Antibody variants against a bacterial transcriptional regulator

The binder, an antibody Fv, covers a patch of a bacterial transcriptional regulator where the end of a helix leads into a pair of strands joined by a turn. The surface mixes arginines, small nonpolar side chains and exposed backbone. All structures here are computed, and each statement about binding is a prediction from the score of a modeled interface, not a measurement.

Target: MLHPLSETLFSEYRRRALGLLLLRPENAYHVREIARLTGTPPGTLHKELSKLANVGILTRARNGNQVIYQADRTCPIFEELASIMRKTSGLADVLAQAL

Starting design: VH: QVQLQQSGAELMNPGASVKISCKSTGYSLTRYTMEWVKQRPGHGLEWMGEISLGFGLTNHNEKFKGKAIFTADASSNTAYMELSSLTSEDSAVYYCARIPVRGYYYFAYWGQGTLVTVSA VL: DVLMTQTPLSLPVSLGDQASISCRSSQTVDPSLDFNQLEWYLQKPGQSPKLLIYKTDLRDSGVPDRVSGSGSGTDFTLKISRVEAEDLGVYYCFQNSLPPDTFGGGTKLEIK

This is the structural model for those sequences.
């Protein structure tokens, strides 16, 4: 695992969000759940998730007063981004924090 | 070029049900949210709710829970709204509207409207 | 529900006049997220509404720069610096910050 690479390429919060969502593309999460699973402040998380959705890396919809996010598998570089997250520490680090 | 084509005008009896369709060109319905808006003469525009087919979600204005049901068919790229137990207060033009696939959520594309008239 | 109150209900103008339409919300509209938006729509007779302004002050593609939005909190304004015939119709403000989403009652911009 090349942890320093992902820290150089991505902001800390973006890396955590991508590591969770791209490696579990079948799951959709509320913002509060993403915040808990990644250990990210909710206000900062809203901004990162919105940027990722605006460019088509994530999809989103409203569910009550919350926004729900999921990886967009139709993103042209989805497989490449998911592979980067897998190779550089992604899901294991995120799951360890959640447990 | 995105187009939303709605089904034609309906003249209905009180107590009946009507189903309005809204066919979208372009991206699959699974990639965006479809909105429904009511316009009665003298009452302006009223948000009814929305369907996000890709997430299996609907959101209702509470006023229209029990009145309106939102469904969609990804294979035909068509969203539907069914109105039940029609009364004269349901006589209105109904619009579908669509948010962009990417960017901010606003009603970028509107159908031409469907007039529903509920007779006495 | 957030009540959106528009004033005036009718705004008669001469071509070339400045027009100003007020929209006041019963609760704060916070534009911090994708669904926390204040928007303006124009509906011409016999047509569907069209987006003019999103996020309080950003113009949609093709909207002329004589049309502008401003405001924050509970007080929002749409201005048209020089009214043209294509500007005539009914203007609606819209909030999606607090469910349910709500429209203002409309302001008819018409010739004196």
């Amino acid at each position: 695992m090349l942890h320093p690479l992902s820290e150089t390429l991505f902001s800390e919060y973006r890396r955590r969000a991508l590591g969770l969502l791209l490696l579990r593309p079948e799951n959709a999460y509320h913002v509060r759940e993403i915040a808990r699973l990644t250990g990210t402040p909710p206000g900062t998380l809203h901004k990162e998730l919105s940027k990722l959705a605006n460019v088509g890396i994530l999809t989103r919809a409203r569910n009550g007063n919350q926004v729900i996010y999921q990886a967009d598998r139709t993103c042209p570089i989805f497989e490449e981004l998911a592979s980067i997250m897998r190779k550089t520490s992604g899901l294991a680090d995120v799951l360890a924090q959640a447990l | 070029q995105v187009q939303l084509q709605q089904s034609g005008a309906e003249l209905m009896n009180p107590g009946a049900s009507v189903k309005i369709s809204c066919k979208s060109t372009g991206y699959s319905l699974t990639r965006y949210t479809m909105e429904w808006v009511k316009q009665r003469p003298g009452h302006g525009l009223e948000w009814m709710g929305e369907i996000s087919l890709g997430f299996g979600l609907t959101n209702h204005n509470e006023k229209f829970k029990g009145k309106a049901i939102f469904t969609a068919d990804a294979s035909s790229n068509t969203a539907y709204m069914e109105l039940s137990s029609l009364t004269s207060e349901d006589s209105a033009v109904y619009y579908c509207a669509r948010i962009p696939v990417r960017g901010y959520y606003y009603f970028a594309y509107w159908g031409q409207g469907t007039l529903v008239t509920v007779s006495a | 529900d957030v009540l959106m109150t528009q004033t005036p209900l009718s705004l008669p103008v001469s071509l070339g006049d400045q027009a100003s339409i007020s929209c006041r919300s019963s609760q704060t509209v916070d534009p911090s997220l994708d669904f926390n938006q204040l928007e303006w729509y124009l509906q011409k007779p016999g047509q569907s509404p069209k987006l003019l302004i999103y996020k309080t002050d950003l113009r949609d593609s093709g909207v002329p720069d004589r049309v502008s939005g401003s405001g924050s909190g509970t007080d929002f304004t749409l201005k048209i610096s020089r009214v043209e015939a294509e500007d005539l119709g009914v203007y609606y403000c819209f909030q999606n910050s607090l469910p349910p989403d709500t429209f203002g009652g409309g302001t008819k911009l018409e010739i004196k």

H: and L: mark the binder's heavy and light chains, and unprefixed residues belong to the target. Numbering runs sequentially along each chain, not by an antibody scheme. Each variant is built on and compared with the baseline, the best design so far, which is initially the starting design.

H:Y104W + L:P99N is inferior by the score. H:Tyr104 only grazes Asn54 in the baseline, and L:Pro99 just reaches the turn at Gly64 and Asn65. The variant has no reliable pose. Such light contacts explain little, though a larger ring or the loss of proline's rigidity could disturb the loops.

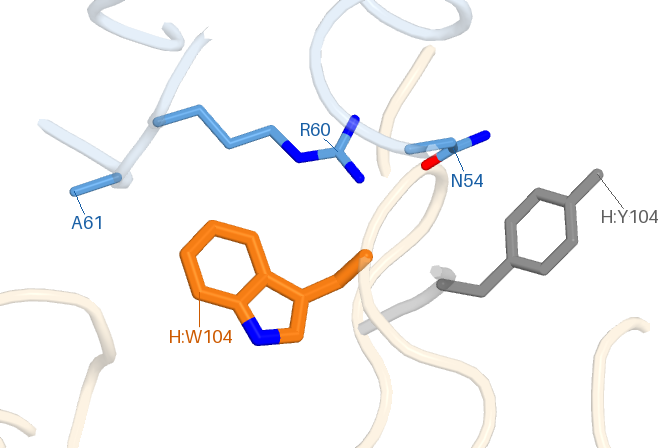
H:Y104W laid onto the baseline pose near Asn54, Arg60 and Ala61, with the old side chain gray, the new one orange and target residues blue. Only one of the repeated predictions is pictured each time, with dashes for its possible hydrogen bonds; only those that persist from model to model count as bonds in the text.

H:R31M + H:N59F is predicted to impair binding greatly. H:Arg31 hydrogen bonds to Thr74, and H:Asn59 to the backbone of Arg62 and Gly64. Neither nonpolar replacement can supply those side-chain bonds, which may be why the complex cannot be placed with confidence.

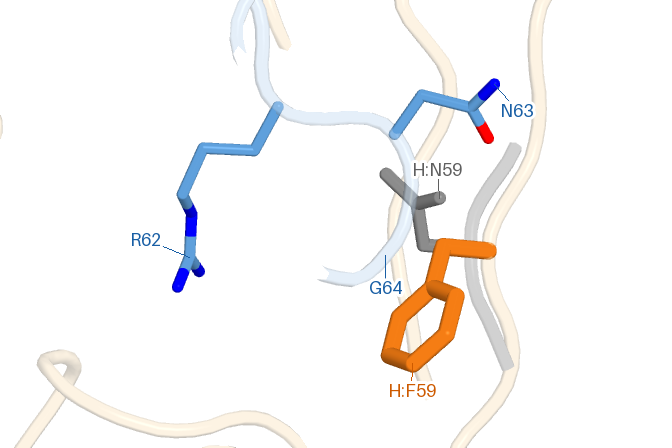
H:N59F beside Arg62, Asn63 and Gly64.

H:F55H + L:L33Q comes out inferior by the score. H:Phe55 lies across Ala28, Thr59, Arg60, Ala61, Ile68 and Gln70. Histidine gains a hydrogen bond to Thr59 but packs only against Ala61 and Ile68. Glutamine loosens the contact L:Leu33 makes with His46, and H:Arg102 leaves Gly56. The new bond apparently does not repay the lost packing.

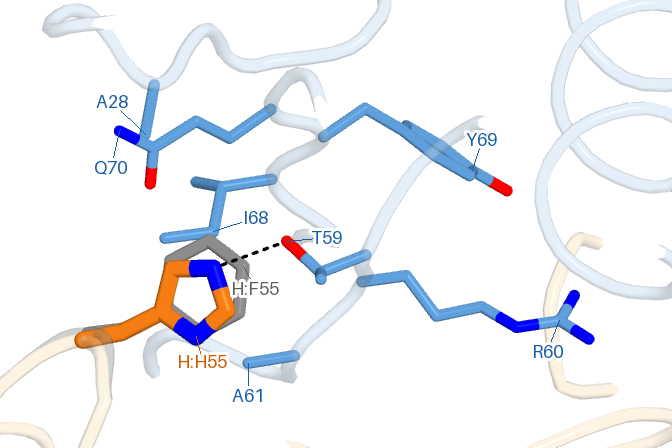
H:F55H among Ala28, Thr59, Arg60, Ala61, Ile68 and Gln70.

With H:N59Y + H:Y105E, predicted binding is severely impaired. A bulky ring again replaces the amide that bonds to the Arg62 and Gly64 backbone, and no dependable pose emerges. H:Tyr105 has no stable target contact here, but a charge in its place could also unsettle the CDR-H3 loop.

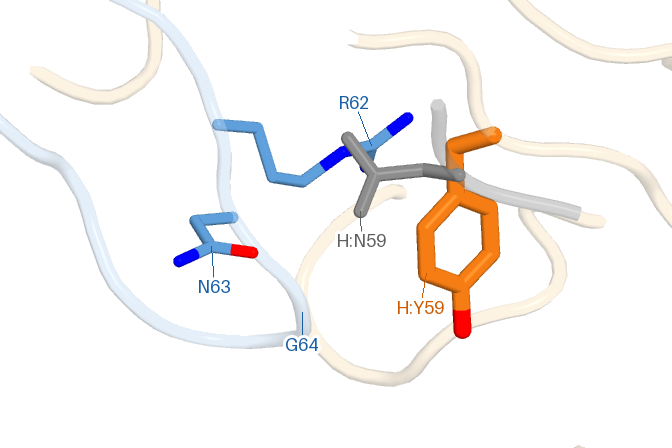
H:N59Y next to Arg62, Asn63 and Gly64.

H:T33K + H:Y105F is far inferior by the score. H:Thr33 merely brushes Ala61, H:Tyr105 holds no lasting contact, and the variant's pose is uncertain. Lost contacts do not account for this. One possibility is that a long, positive lysine fits poorly so near Arg62.

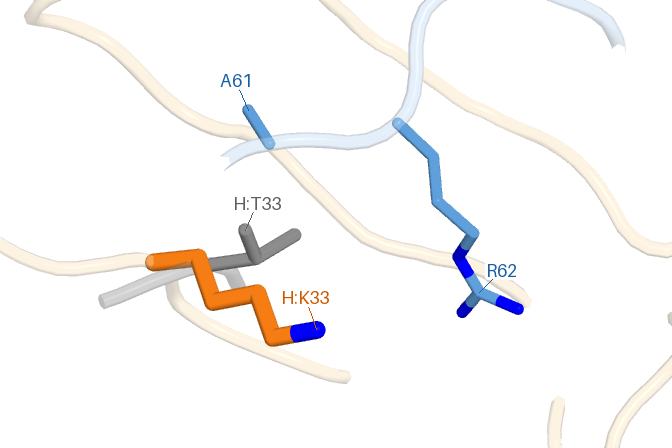
H:T33K near Ala61 and Arg62.

H:R31P + H:F55I + L:P99Y sharply impairs predicted binding. Proline cannot keep the bond to Thr74, isoleucine lacks the flat face that covers the strands, and tyrosine adds bulk by the turn. Without a trustworthy pose, their effects cannot be separated.

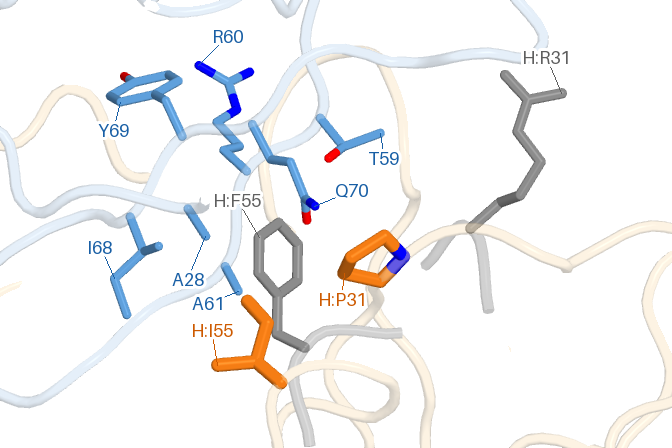
H:F55I and H:R31P, with target residues including Ala28, Thr59, Ala61 and Ile68.

The score puts H:L57T + H:N59D far below the baseline. H:Leu57 rests against Asn63 and Ile68, and threonine offers less nonpolar surface. Aspartate keeps asparagine's shape but cannot donate a hydrogen bond to a backbone carbonyl. The pose is unresolved, as in the earlier variants that replace H:Asn59, suggesting that the amide matters.

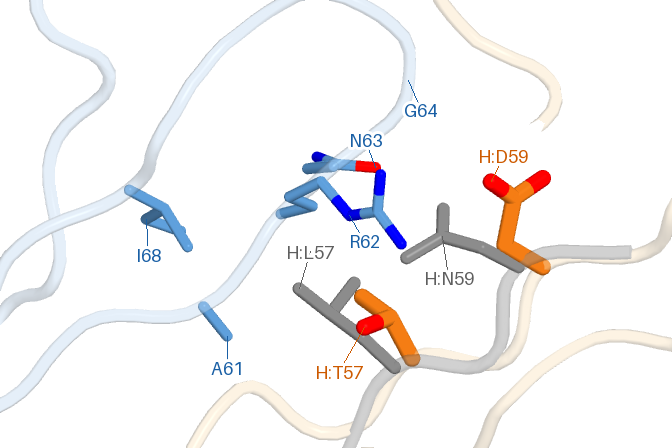
H:L57T + H:N59D laid onto the baseline pose near Arg62, Asn63, Gly64 and Ile68.

H:F55M + L:D101N is expected to impair binding heavily. The broad ring over the strands becomes a flexible chain, and L:Asp101 loses the charge behind its salt bridge with Arg62. No convincing pose remains, and either loss could be responsible.

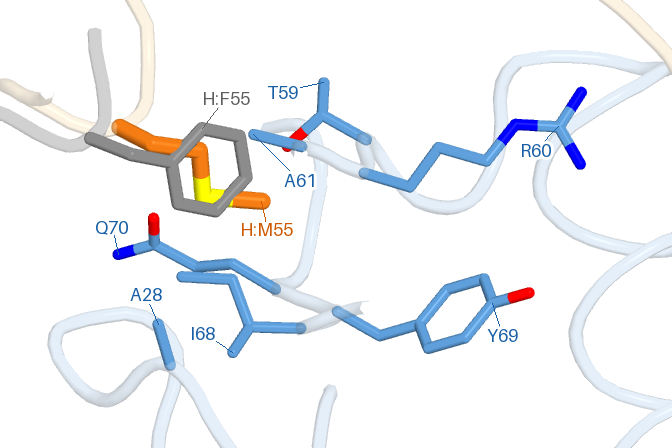
H:F55M over Ala28, Thr59, Arg60, Ala61, Ile68 and Gln70.

H:L29I + H:S52A + L:L33S is superior by the score and becomes the baseline. H:Ile29, like the leucine, makes no steady contact, and H:Ala52 skims Ala61 as the serine does. L:Ser33 gives up most of the packing on His46, so that contact seems dispensable. The gains lie elsewhere, with H:Tyr105 settling against Arg62 and L:Pro99 against Asn65. The loops may seat better, but no single swap can be credited.

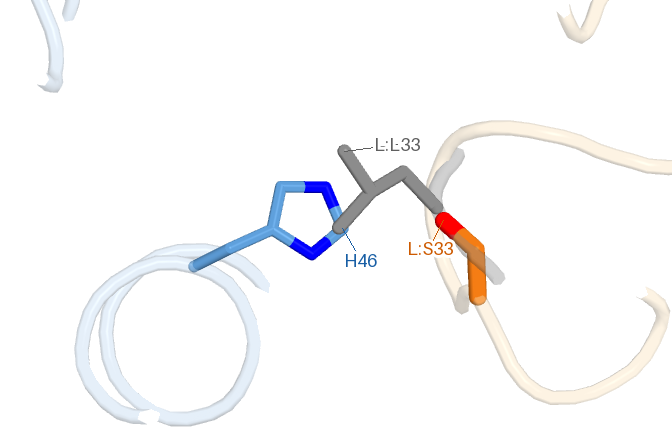
L:L33S beside His46.

H:G103F + L:F35R is predicted to impair binding badly. The H:Gly103 backbone hydrogen bonds to Asn54 and Arg60, a close approach that probably leaves little room for a ring. L:Phe35 lies against Arg60, Arg62 and Val67, where another arginine would face like charges. The model finds no secure pose.

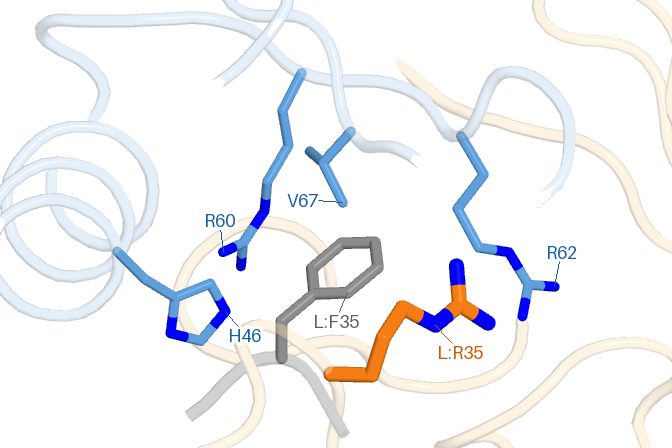
L:F35R laid onto the baseline pose near His46, Arg60, Arg62 and Val67.

H:R102T + H:A108D is predicted to improve binding, and both swaps carry forward. H:Arg102 leans on Val55 and Gly56, whereas the shorter threonine hydrogen bonds to the backbone of Ala53, Gly56 and Leu58 at the helix end. H:Val101 now packs against Thr59 and pairs its backbone with that of Arg60, and H:Asn59 packs against Arg62. Lost in exchange are the packing of H:Arg31 on Thr74 and H:Phe55 on Gln70, and the H:Gly103 bond to Asn54. A smaller residue plausibly lets the loop reach the strand, though H:Asp108, with no steady contact itself, may help indirectly.

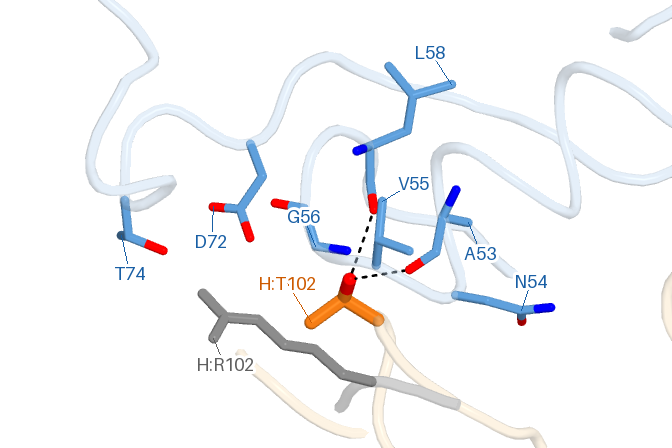
H:R102T near Ala53, Val55, Gly56 and Leu58.

H:Y32A + L:P99M proves superior by the score and is the new baseline. Neither residue at H:32 holds a target contact. L:Pro99 has by now lost steady contact too, while methionine reaches Arg62 and Gly64. Its flexible nonpolar chain may fit the turn better than the asparagine or tyrosine tried earlier, although partners and baselines differ. H:Thr102 trades its bonds to Ala53 and Leu58 for packing on Gly56 and Thr59.

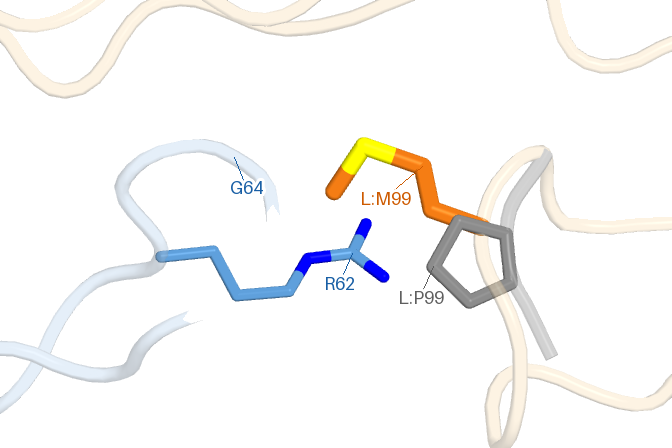
L:P99M beside Arg62 and Gly64.

H:E50I + L:D34N is much inferior by the score. H:Glu50 forms a salt bridge with Arg62, which isoleucine can only rest against. L:Asp34 lightly touches Ser50 and Arg60, and the asparagine instead grazes His46 and Asn65. The binder shifts, and H:Tyr105 loses its hydrogen bond to Arg62. Removing negative charge from an arginine-rich site is a likely cause.

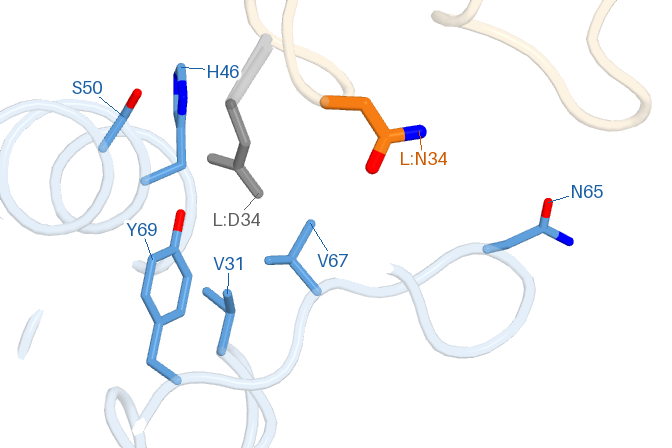
L:D34N near His46, Ser50, Asn65 and Val67.

H:Y104I + H:Y105W is about level with the baseline by the score and is not kept. Isoleucine packs against Asn54 as H:Tyr104 does. Tryptophan exchanges the H:Tyr105 hydrogen bond to Arg62 for packing on Ala61 and Arg62. Both positions seem to allow some variation, unless opposite effects cancel.

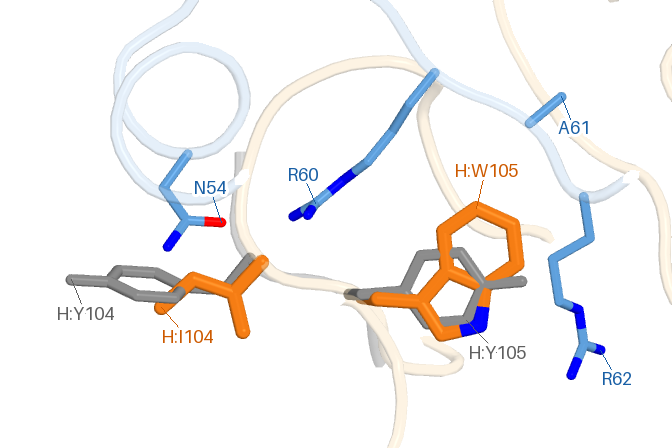
H:Y104I + H:Y105W near Asn54, Arg60, Ala61 and Arg62.

H:F55P + H:V101T is predicted to impair binding. Threonine retains the H:Val101 packing on Thr59 and the backbone bond to Arg60. Proline abandons most of the surface under H:Phe55 and only brushes Ala61 and Ile68, making the missing ring the likelier cause.

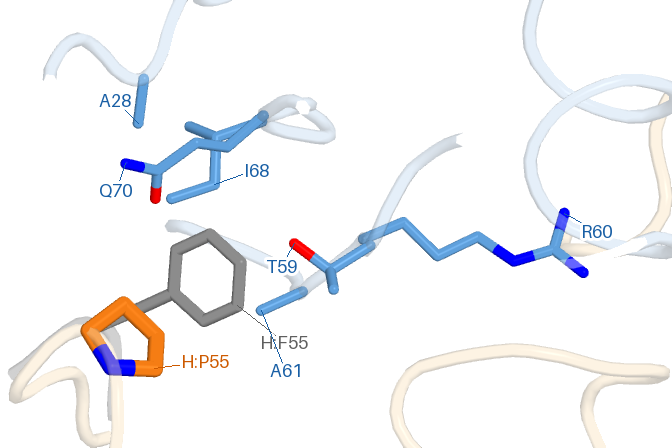
H:F55P near Ala28, Thr59, Arg60, Ala61 and Ile68.

The best design overall carries H:L29I + H:Y32A + H:S52A + H:R102T + H:A108D + L:L33S + L:P99M. It is far superior to the start by the score, and its interface is modeled with confidence.

Final design: VH: QVQLQQSGAELMNPGASVKISCKSTGYSITRATMEWVKQRPGHGLEWMGEIALGFGLTNHNEKFKGKAIFTADASSNTAYMELSSLTSEDSAVYYCARIPVTGYYYFDYWGQGTLVTVSA VL: DVLMTQTPLSLPVSLGDQASISCRSSQTVDPSSDFNQLEWYLQKPGQSPKLLIYKTDLRDSGVPDRVSGSGSGTDFTLKISRVEAEDLGVYYCFQNSLMPDTFGGGTKLEIK

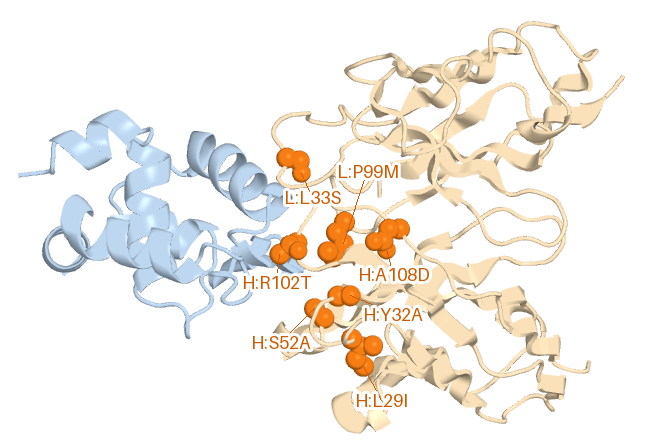
The whole final complex, with the target pale blue, the binder pale orange and side chains that differ from the start as orange spheres.

The predictions favor a binder that surrounds Arg62, with acidic side chains at H:50 and L:101, phenylalanine at L:35, methionine at L:99, and tyrosine or tryptophan at H:105. Along the strands and turn, they favor phenylalanine at H:55, leucine at H:57 and the backbone-bonding asparagine at H:59. CDR-H3 does best lying close to the helix end and Arg60, with valine at H:101, the compact threonine at H:102 and glycine at H:103. At the edge, H:Arg31 pairs with Asp72 and bonds to Thr74.

The changes to avoid are neutralizing the acids, adding positive charge near the target's arginines, putting bulk at H:103, and replacing H:Phe55 or H:Asn59. Because every variant combines swaps, each of these preferences is an inference from modeled contacts and shared outcomes.